The target was dephospho-CoA kinase from Thermodesulfobacteriota.

Target sequence: MLNVGLTGGIASGKSTVAAMFQNKGAYVIDLDELAHFVEEPDRPAWKAIVEHFGPDILNEDRTINRVELGSIVFKDHERLSLLNSIVHPAVVEEWSQRIEDIYKIDPCAIVISDVPLLIEAGMRHMVDVVILVHVSSREQIQRLMNRNKCSWEEAACRLESQMPIDAKIPYADIVIENRDSQEVTRRIVDDVWEDLIQRERKHRLNS

Starting minibinder: MRKFSPEHLLYLERLKRIEEYYKKKGDLDIYEFLKEGFEKLKDDEEKFRAFYNDVIFIRYLLMGEDD

Predicted structure:
């Protein structure tokens, strides 16, 4: 089995690349989905959050009101740290469980763990291979302006709040350039997939 | 005389960028929170890294930063 961390930057097209790997036969674990899953009503992290913050942070359907919870924790350092101490371990535990479950059904699996903040959150040690989906920062801005119908200044400001995508390149084992053409990207993904198959074989035989 | 690691200098810069984002966005409560955290913790690399990671992860979790 090979656990591949897939990361990128805002508007880099990481989800498109993940779908291409899934079509090749990869198992995809989306950490955004894991974060929502661990916070579902009556799960351990949800119970701990409600216990500490009270039921007023819930929507009518008992899901967490993320805007309300955000407004509380981003005013109180102890509450910010507390929330993270509940959620981060829950996400990591669920991620590890999903990996184990895949291994039980396919010991030769290639897993694409889709982790937007893999590098920023210091989670690289949890994966075997790091793939960065890369576009230039100029392309990120253009894509944001088109998607969000916002000004250049608004898009640039949003990128400035994140680690520059070029600064992520040294942390990656493989860089996938996701320029304008999906056809070109798909051909790159095909070549990378063959490389991942060889890396999985070596990883499994060396364990 | 203690010098900060290159990594710490990057984390300081990144938190300032996030701080300015919220200031420009007009969310002054979050801006003041980040500014106070920066000033309190900027000289302690370990505590600043922990604060930065809390901000990054919870901001991602709650605010839905996408690809």
């Amino acid at each position: 089995m090979l656990n591949v961390g897939l990361t990128g930057g805002i508007a880099s097209g990481k989800s498109t690349v993940a779908a291409m790997f899934q079509n090749k036969g990869a198992y995809v674990i989306d950490l955004d989905e894991l974060a929502h899953f661990v916070e579902e009503p009556d799960r351990p992290a949800w119970k701990a959050i409600v216990e500490h913050f009270g039921p007023d942070i819930l929507n009518e359907d008992r899901t967490i009101n993320r805007v309300e919870l955000g407004s509380i924790v981003f005013k109180d350092h102890e509450r910010l740290s507390l929330l993270n101490s509940i959620v981060h371990p829950a996400v990591v535990e669920e991620w590890s469980q999903r990996i184990e479950d895949i291994y039980k059904i396919d010991p030769c699996a290639i897993v694409i763990s889709d982790v937007p903040l893999l590098i920023e959150a210091g989670m690289r040690h949890m994966v075997d291979v790091v793939i960065l989906v890369h576009v230039s920062s100029r392309e990120q801005i253009q894509r944001l302006m088109n998607r969000n119908k916002c000004s250049w200044e608004e898009a640039a400001c949003r990128l400035e709040s994140q680690m520059p995508i070029d600064a992520k390149i040294p942390y990656a084992d493989i860089v996938i350039e996701n320029r304008d053409s999906q056809e070109v990207t798909r051909r790159i993904v095909d070549d990378v997939w063959e490389d991942l198959i060889q890396r999985e074989r070596k990883h499994r035989l060396n364990s | 005389m203690r010098k900060f690691s290159p990594e710490h200098l990057l984390y300081l810069e990144r938190l300032k960028r996030i701080e300015e984002y919220y200031k420009k966005k007009g969310d002054l409560d979050i801006y003041e929170f980040l500014k106070e955290g920066f000033e309190k913790l900027k000289d302690d690399e370990e505590k600043f890294r922990a604060f930065y990671n809390d901000v990054i992860f919870i901001r991602y979790l709650l605010m839905g930063e996408d690809d």

Every structure and binding effect described here was predicted by computation, and none was measured.

## Design 1: L62->S

The swap L62->S weakened predicted binding relative to the starting binder, which remained the template. In the binder's third helix, L62 had rested against target R66 and L69, whereas serine made no lasting contact. It was probably too short and polar to replace that nonpolar packing.

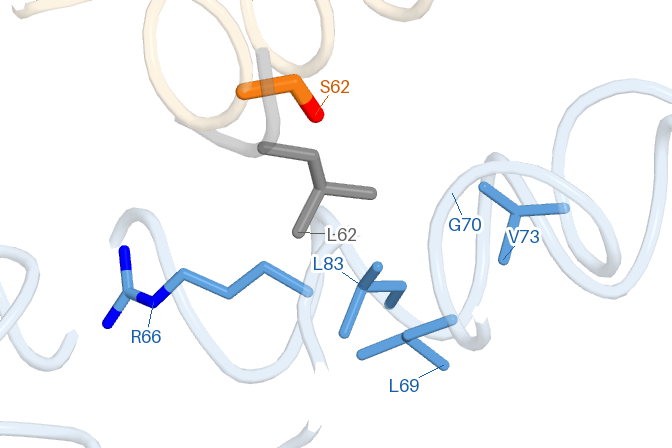
L62->S beside target R66, L69 and V73, with the old side chain gray, the new one orange and target residues blue. In every panel, a dashed line is a polar contact in that particular model; some don't hold up in repeat predictions, and the text doesn't count them.

## Design 2: M63->L

Next came M63->L, which made no real difference to predicted binding and was not kept. Methionine and leucine both lay against target F74, suggesting that either hydrophobic side chain could serve beside that ring.

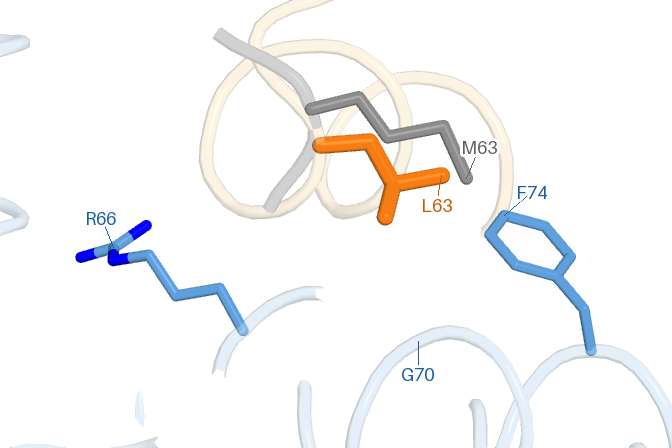
M63->L with target R66, G70 and F74.

## Design 3: R17->K

The binder carrying R17->K roughly matched the template in predicted binding, so arginine stayed. Lysine preserved both the positive charge of this first-helix position and its contact with target E160.

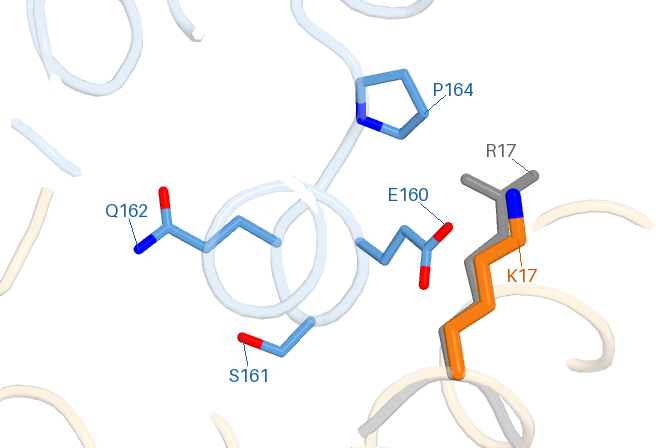
R17->K with target E160, S161, Q162 and P164.

## Design 4: R17->P

With R17->P, the binder was predicted to be an essentially unchanged partner, and the template stood. Proline, which tends to distort helices, touched target S161 instead of E160, and the pose shifted. Binder I18 reached target F74 and binder Y21 and Y22 reached V67, perhaps offsetting lost contacts with C157 and K75.

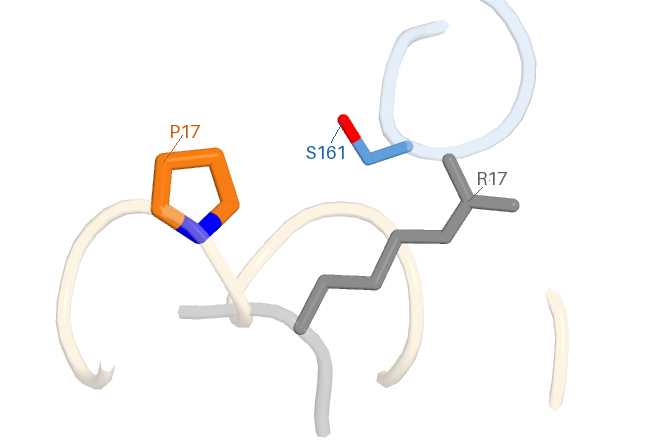
R17->P near target S161, with the old binder superimposed on the new pose.

## Design 5: F33->Y

The swap F33->Y lowered predicted binding and was dropped. In the second helix, F33 had covered target F74 through H77, along with L80. Tyrosine retained all of this and added a hydrogen bond to H77, so its contacts did not explain the decline. Partly burying a hydroxyl may have cost more than the bond returned.

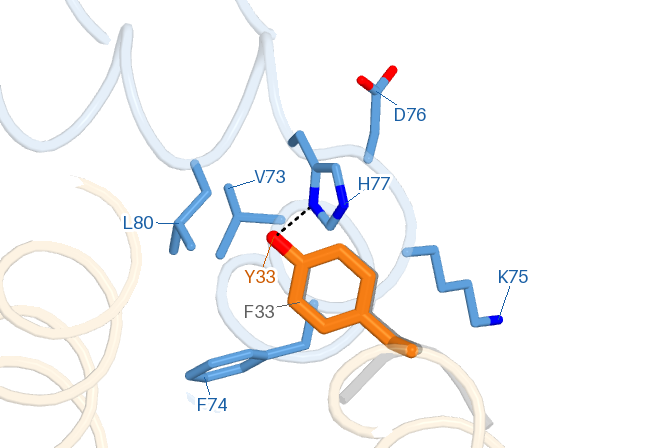
F33->Y with target F74, K75, D76, H77 and L80.

## Design 6: L61->A

Trying L61->A left predicted binding about where it was, and leucine was retained. Alanine gave up this third-helix position's packing against target A35, E39 and V87 but kept the backbone hydrogen bond to R66. A new salt bridge from binder K24 to target E160 may have compensated, or the leucine side chain may have contributed little.

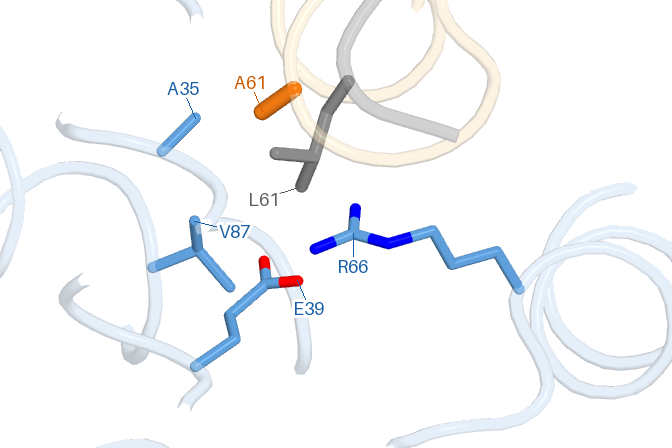
L61->A with target A35, E39, R66 and V87.

## Design 7: D67->H

Carrying D67->H, the binder performed about as well as the template in predicted binding and did not replace it. The C-terminal aspartate had hydrogen-bonded to target A11 and S15. Histidine instead bonded to target D32 and leaned on P116, apparently an even trade for this loop residue.

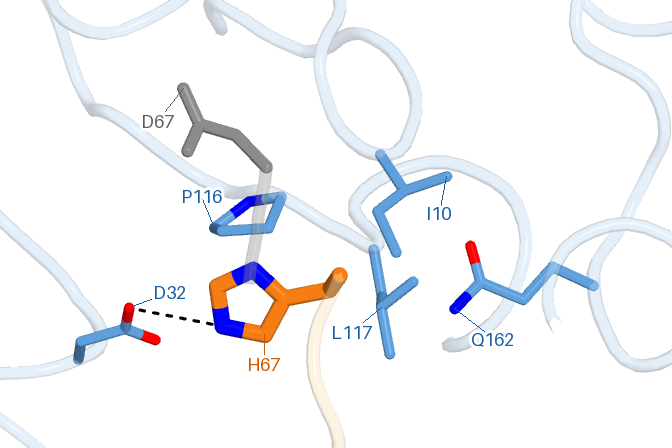
D67->H near target I10, D32 and P116, with the old binder superimposed on the new pose.

## Design 8: F57->M

Introducing F57->M gave a partner of similar predicted strength, so the template was unchanged. From the third helix, phenylalanine had contacted target N84, V87 and H88. Methionine kept N84 and H88 and exchanged V87 for A121, suggesting that a flexible hydrophobic chain could stand in for the ring.

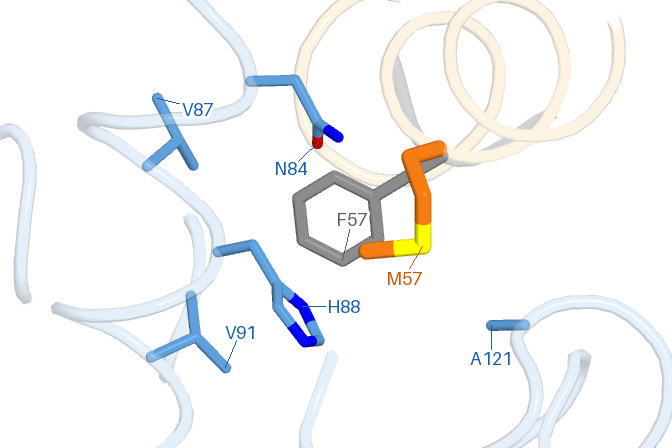
F57->M with target N84, V87, H88 and A121.

## Design 9: R59->S

The swap R59->S greatly improved predicted binding, and this design became the template. Arginine had reached from the third helix to hydrogen-bond with the side chain and backbone of target S161. Serine sat against target F74 instead, and the pose shifted.

Binder Y22 settled onto target G70 and F74, and binder L10 replaced R14 against M163, while the first helix lost contacts with E160 and S161. Removing the long side chain probably allowed a better fit around F74, worth more than the sacrificed hydrogen bonds.

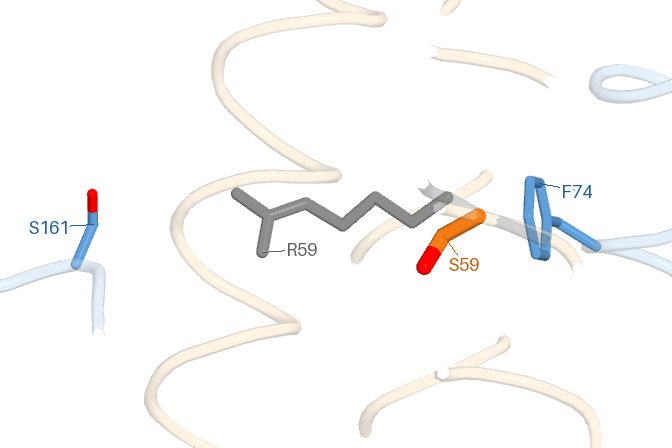
R59->S with target F74 and S161.

## Design 10: E65->Y

Next was E65->Y, which sharply reduced predicted binding and was discarded. Both side chains at this loop position touched target P116 and L117. Farther away, however, binder Y22 left G70 and F74, and binder L10 left M163, undoing contacts gained with S59. The bulky ring may have disturbed that arrangement, though the loss of negative charge could also have mattered.

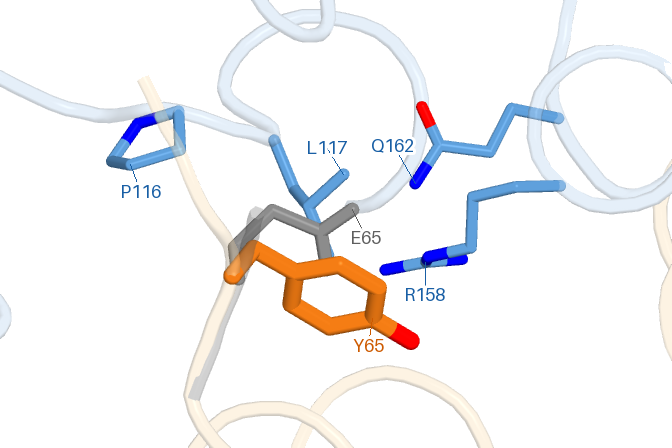
E65->Y with target P116, L117, R158 and Q162.

## Design 11: L61->F

The binder with L61->F was level with the template in predicted binding, and the swap was not adopted. Phenylalanine reproduced leucine's contacts with target A35, E39 and V87 and its backbone bond to R66. Together with the earlier alanine, this suggested that side-chain size mattered little here.

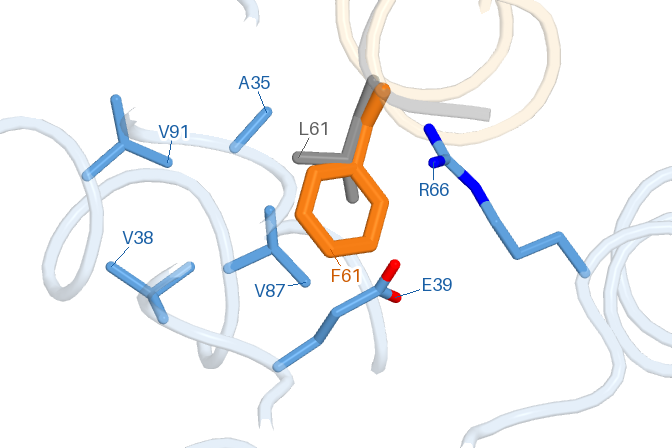
L61->F with target A35, E39, R66 and V87.

## Design 12: Y60->N

With Y60->N, the target was predicted to hold the binder about as tightly as before, and tyrosine stayed. In the third helix, Y60 had hydrogen-bonded to target D32 and lain against D32, P116 and L117. Asparagine kept only L117, so the tyrosine seemed less important than its contacts implied.

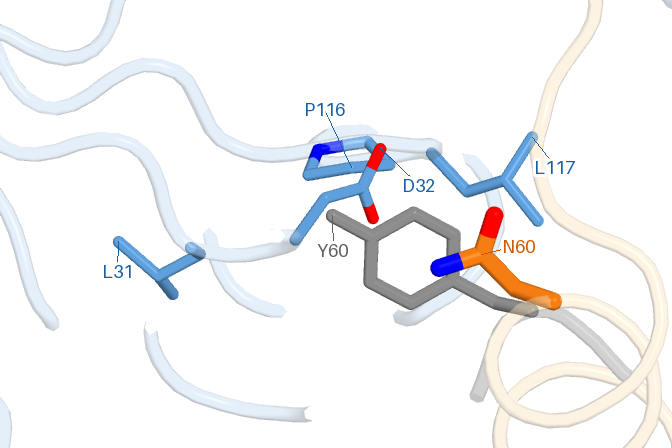
Y60->N with target L31, D32, P116 and L117.

## Design 13: D54->M

The swap D54->M weakened predicted binding and was set aside. Methionine preserved this third-helix position's packing against target L80, S81 and N84 but lost the hydrogen bond to N84, whose amide probably favored a polar partner. Binder Y52 also lost its bond to the backbone of target E120, which may have added to the cost.

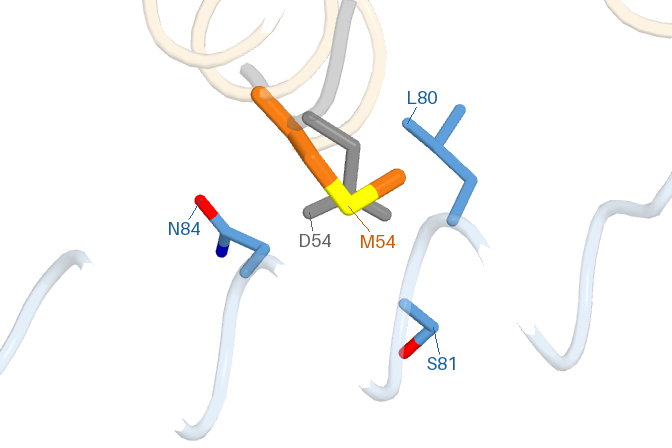
D54->M with target L80, S81 and N84.

## Design 14: L34->Y

Testing L34->Y produced a large fall in predicted binding, so leucine remained. L34, in the second helix, had touched target F74. Tyrosine also reached H77 and L80 and hydrogen-bonded to the backbone of V73, while binder D29 lost contact with K75. The added contacts did not account for the fall, but the larger, partly polar side chain may have crowded the fit around F74.

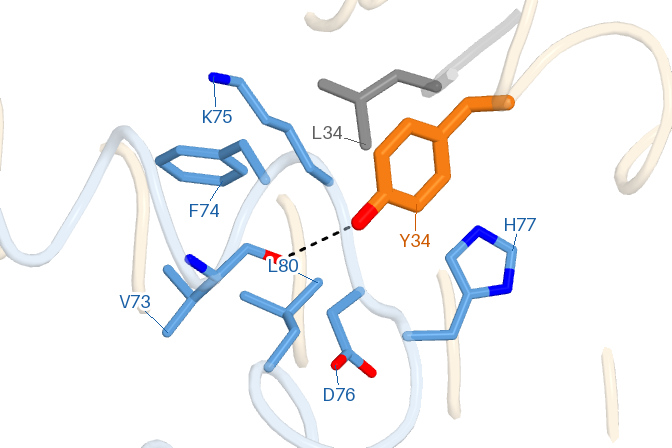
L34->Y with target V73, F74, H77 and L80.

## Design 15: S59->Y

The binder carrying S59->Y fell far short of the template in predicted binding, and serine was kept. Despite its size, tyrosine only grazed target F74. Binder L34 also lost F74, and binder D27 lost its hydrogen bond to target S71. As with the original arginine, a large residue here seemed to hinder close seating.

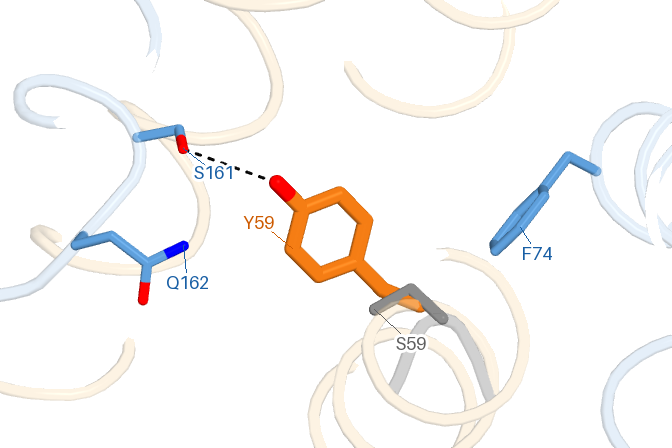
S59->Y with target F74, S161 and Q162.

## Design 16: R17->I

Introducing R17->I gave a partner of much the same predicted strength, and the template stood. In this pose arginine only brushed target S161 and Q162, whereas isoleucine packed against both. With lysine and proline also neutral on the earlier template, position 17 appeared to contribute little.

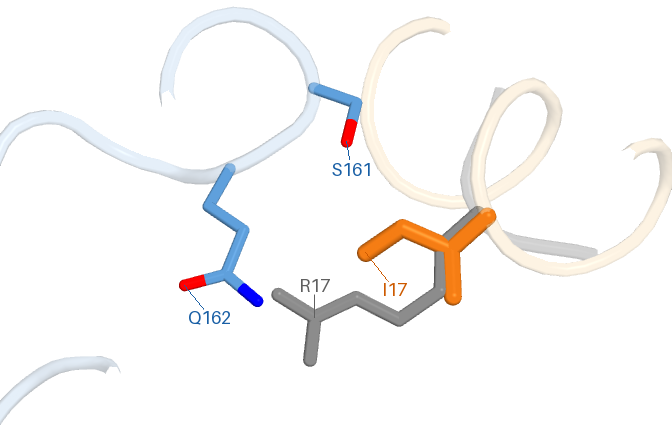
R17->I with target S161 and Q162.

## Design 17: D67->Q

The swap D67->Q improved predicted binding and was carried forward as the new template. In the S59 background, aspartate had formed a salt bridge with target K14 and backbone hydrogen bonds with A11 and R147. Glutamine made only glancing contact with target I10 and R147, while binder F57 took over from D54 in packing against N84.

These contacts did not explain the gain. Nor was removing the charge clearly responsible, since histidine had been neutral, albeit on the earlier template.

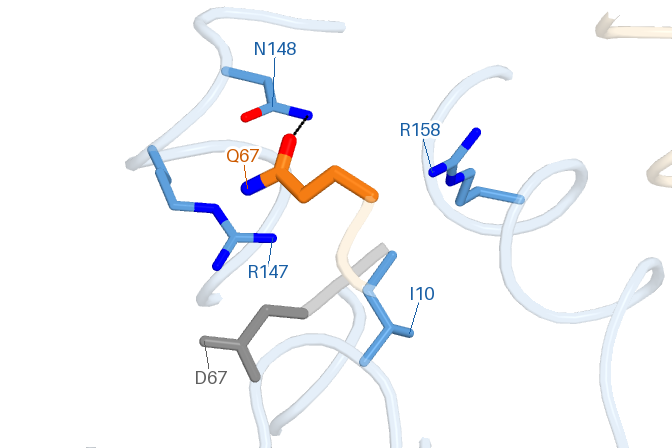
D67->Q near target I10, R147 and R158, with the old binder superimposed on the new pose.

## Design 18: S59->R

The reversion S59->R reduced predicted binding, so the template kept its serine. Arginine scarcely reached target F74, and binder Y22 again came away from G70 and F74. This mirrored design 9 and supported the inference that a small residue at 59 let the first helix settle onto that surface.

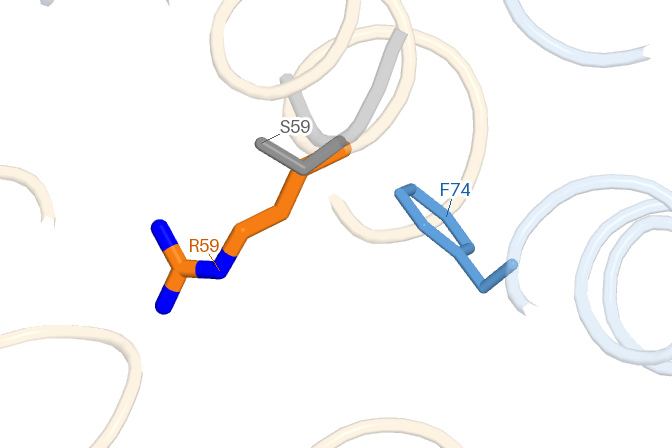
S59->R with target F74.

## What the target favored

The best binder overall was design 17, combining R59->S and D67->Q. Its predicted binding was far better than the starting binder's, and its interface was modelled with confidence.

Final sequence: MRKFSPEHLLYLERLKRIEEYYKKKGDLDIYEFLKEGFEKLKDDEEKFRAFYNDVIFISYLLMGEDQ

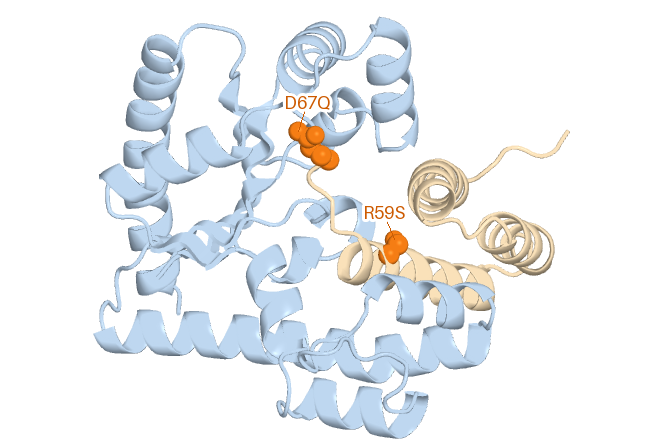
The final complex, with the target pale blue, the binder pale orange and side chains that differ from the start as orange spheres.

The predictions favored a close, largely nonpolar fit around target F74, supplied by binder Y22, I30, L34, I58 and S59. Position 59 did best when small, with serine ahead of both arginine and tyrosine. Leucine was preferred over tyrosine at 34, and phenylalanine over tyrosine at neighboring 33. Y22, I30 and I58 were never swapped, so their importance rested on modelled contacts alone.

Around that center, the predictions favored hydrophobic L62 against target R66 and L69, a hydrogen-bonding D54 beside target N84, and glutamate over tyrosine at 65, next to target P116 and L117. At the terminus, glutamine was preferred to aspartate for reasons that remained unclear. Binder positions 17, 57, 60, 61 and 63 tolerated the swaps tried but gained nothing from them.

The changes to avoid, by these predictions, were added bulk at 34, 59 or 65, a hydroxyl on the ring at 33, and loss of the packing at 62 or the hydrogen bond at 54. Extra contacts or hydrogen bonds alone were a poor guide to stronger predicted binding.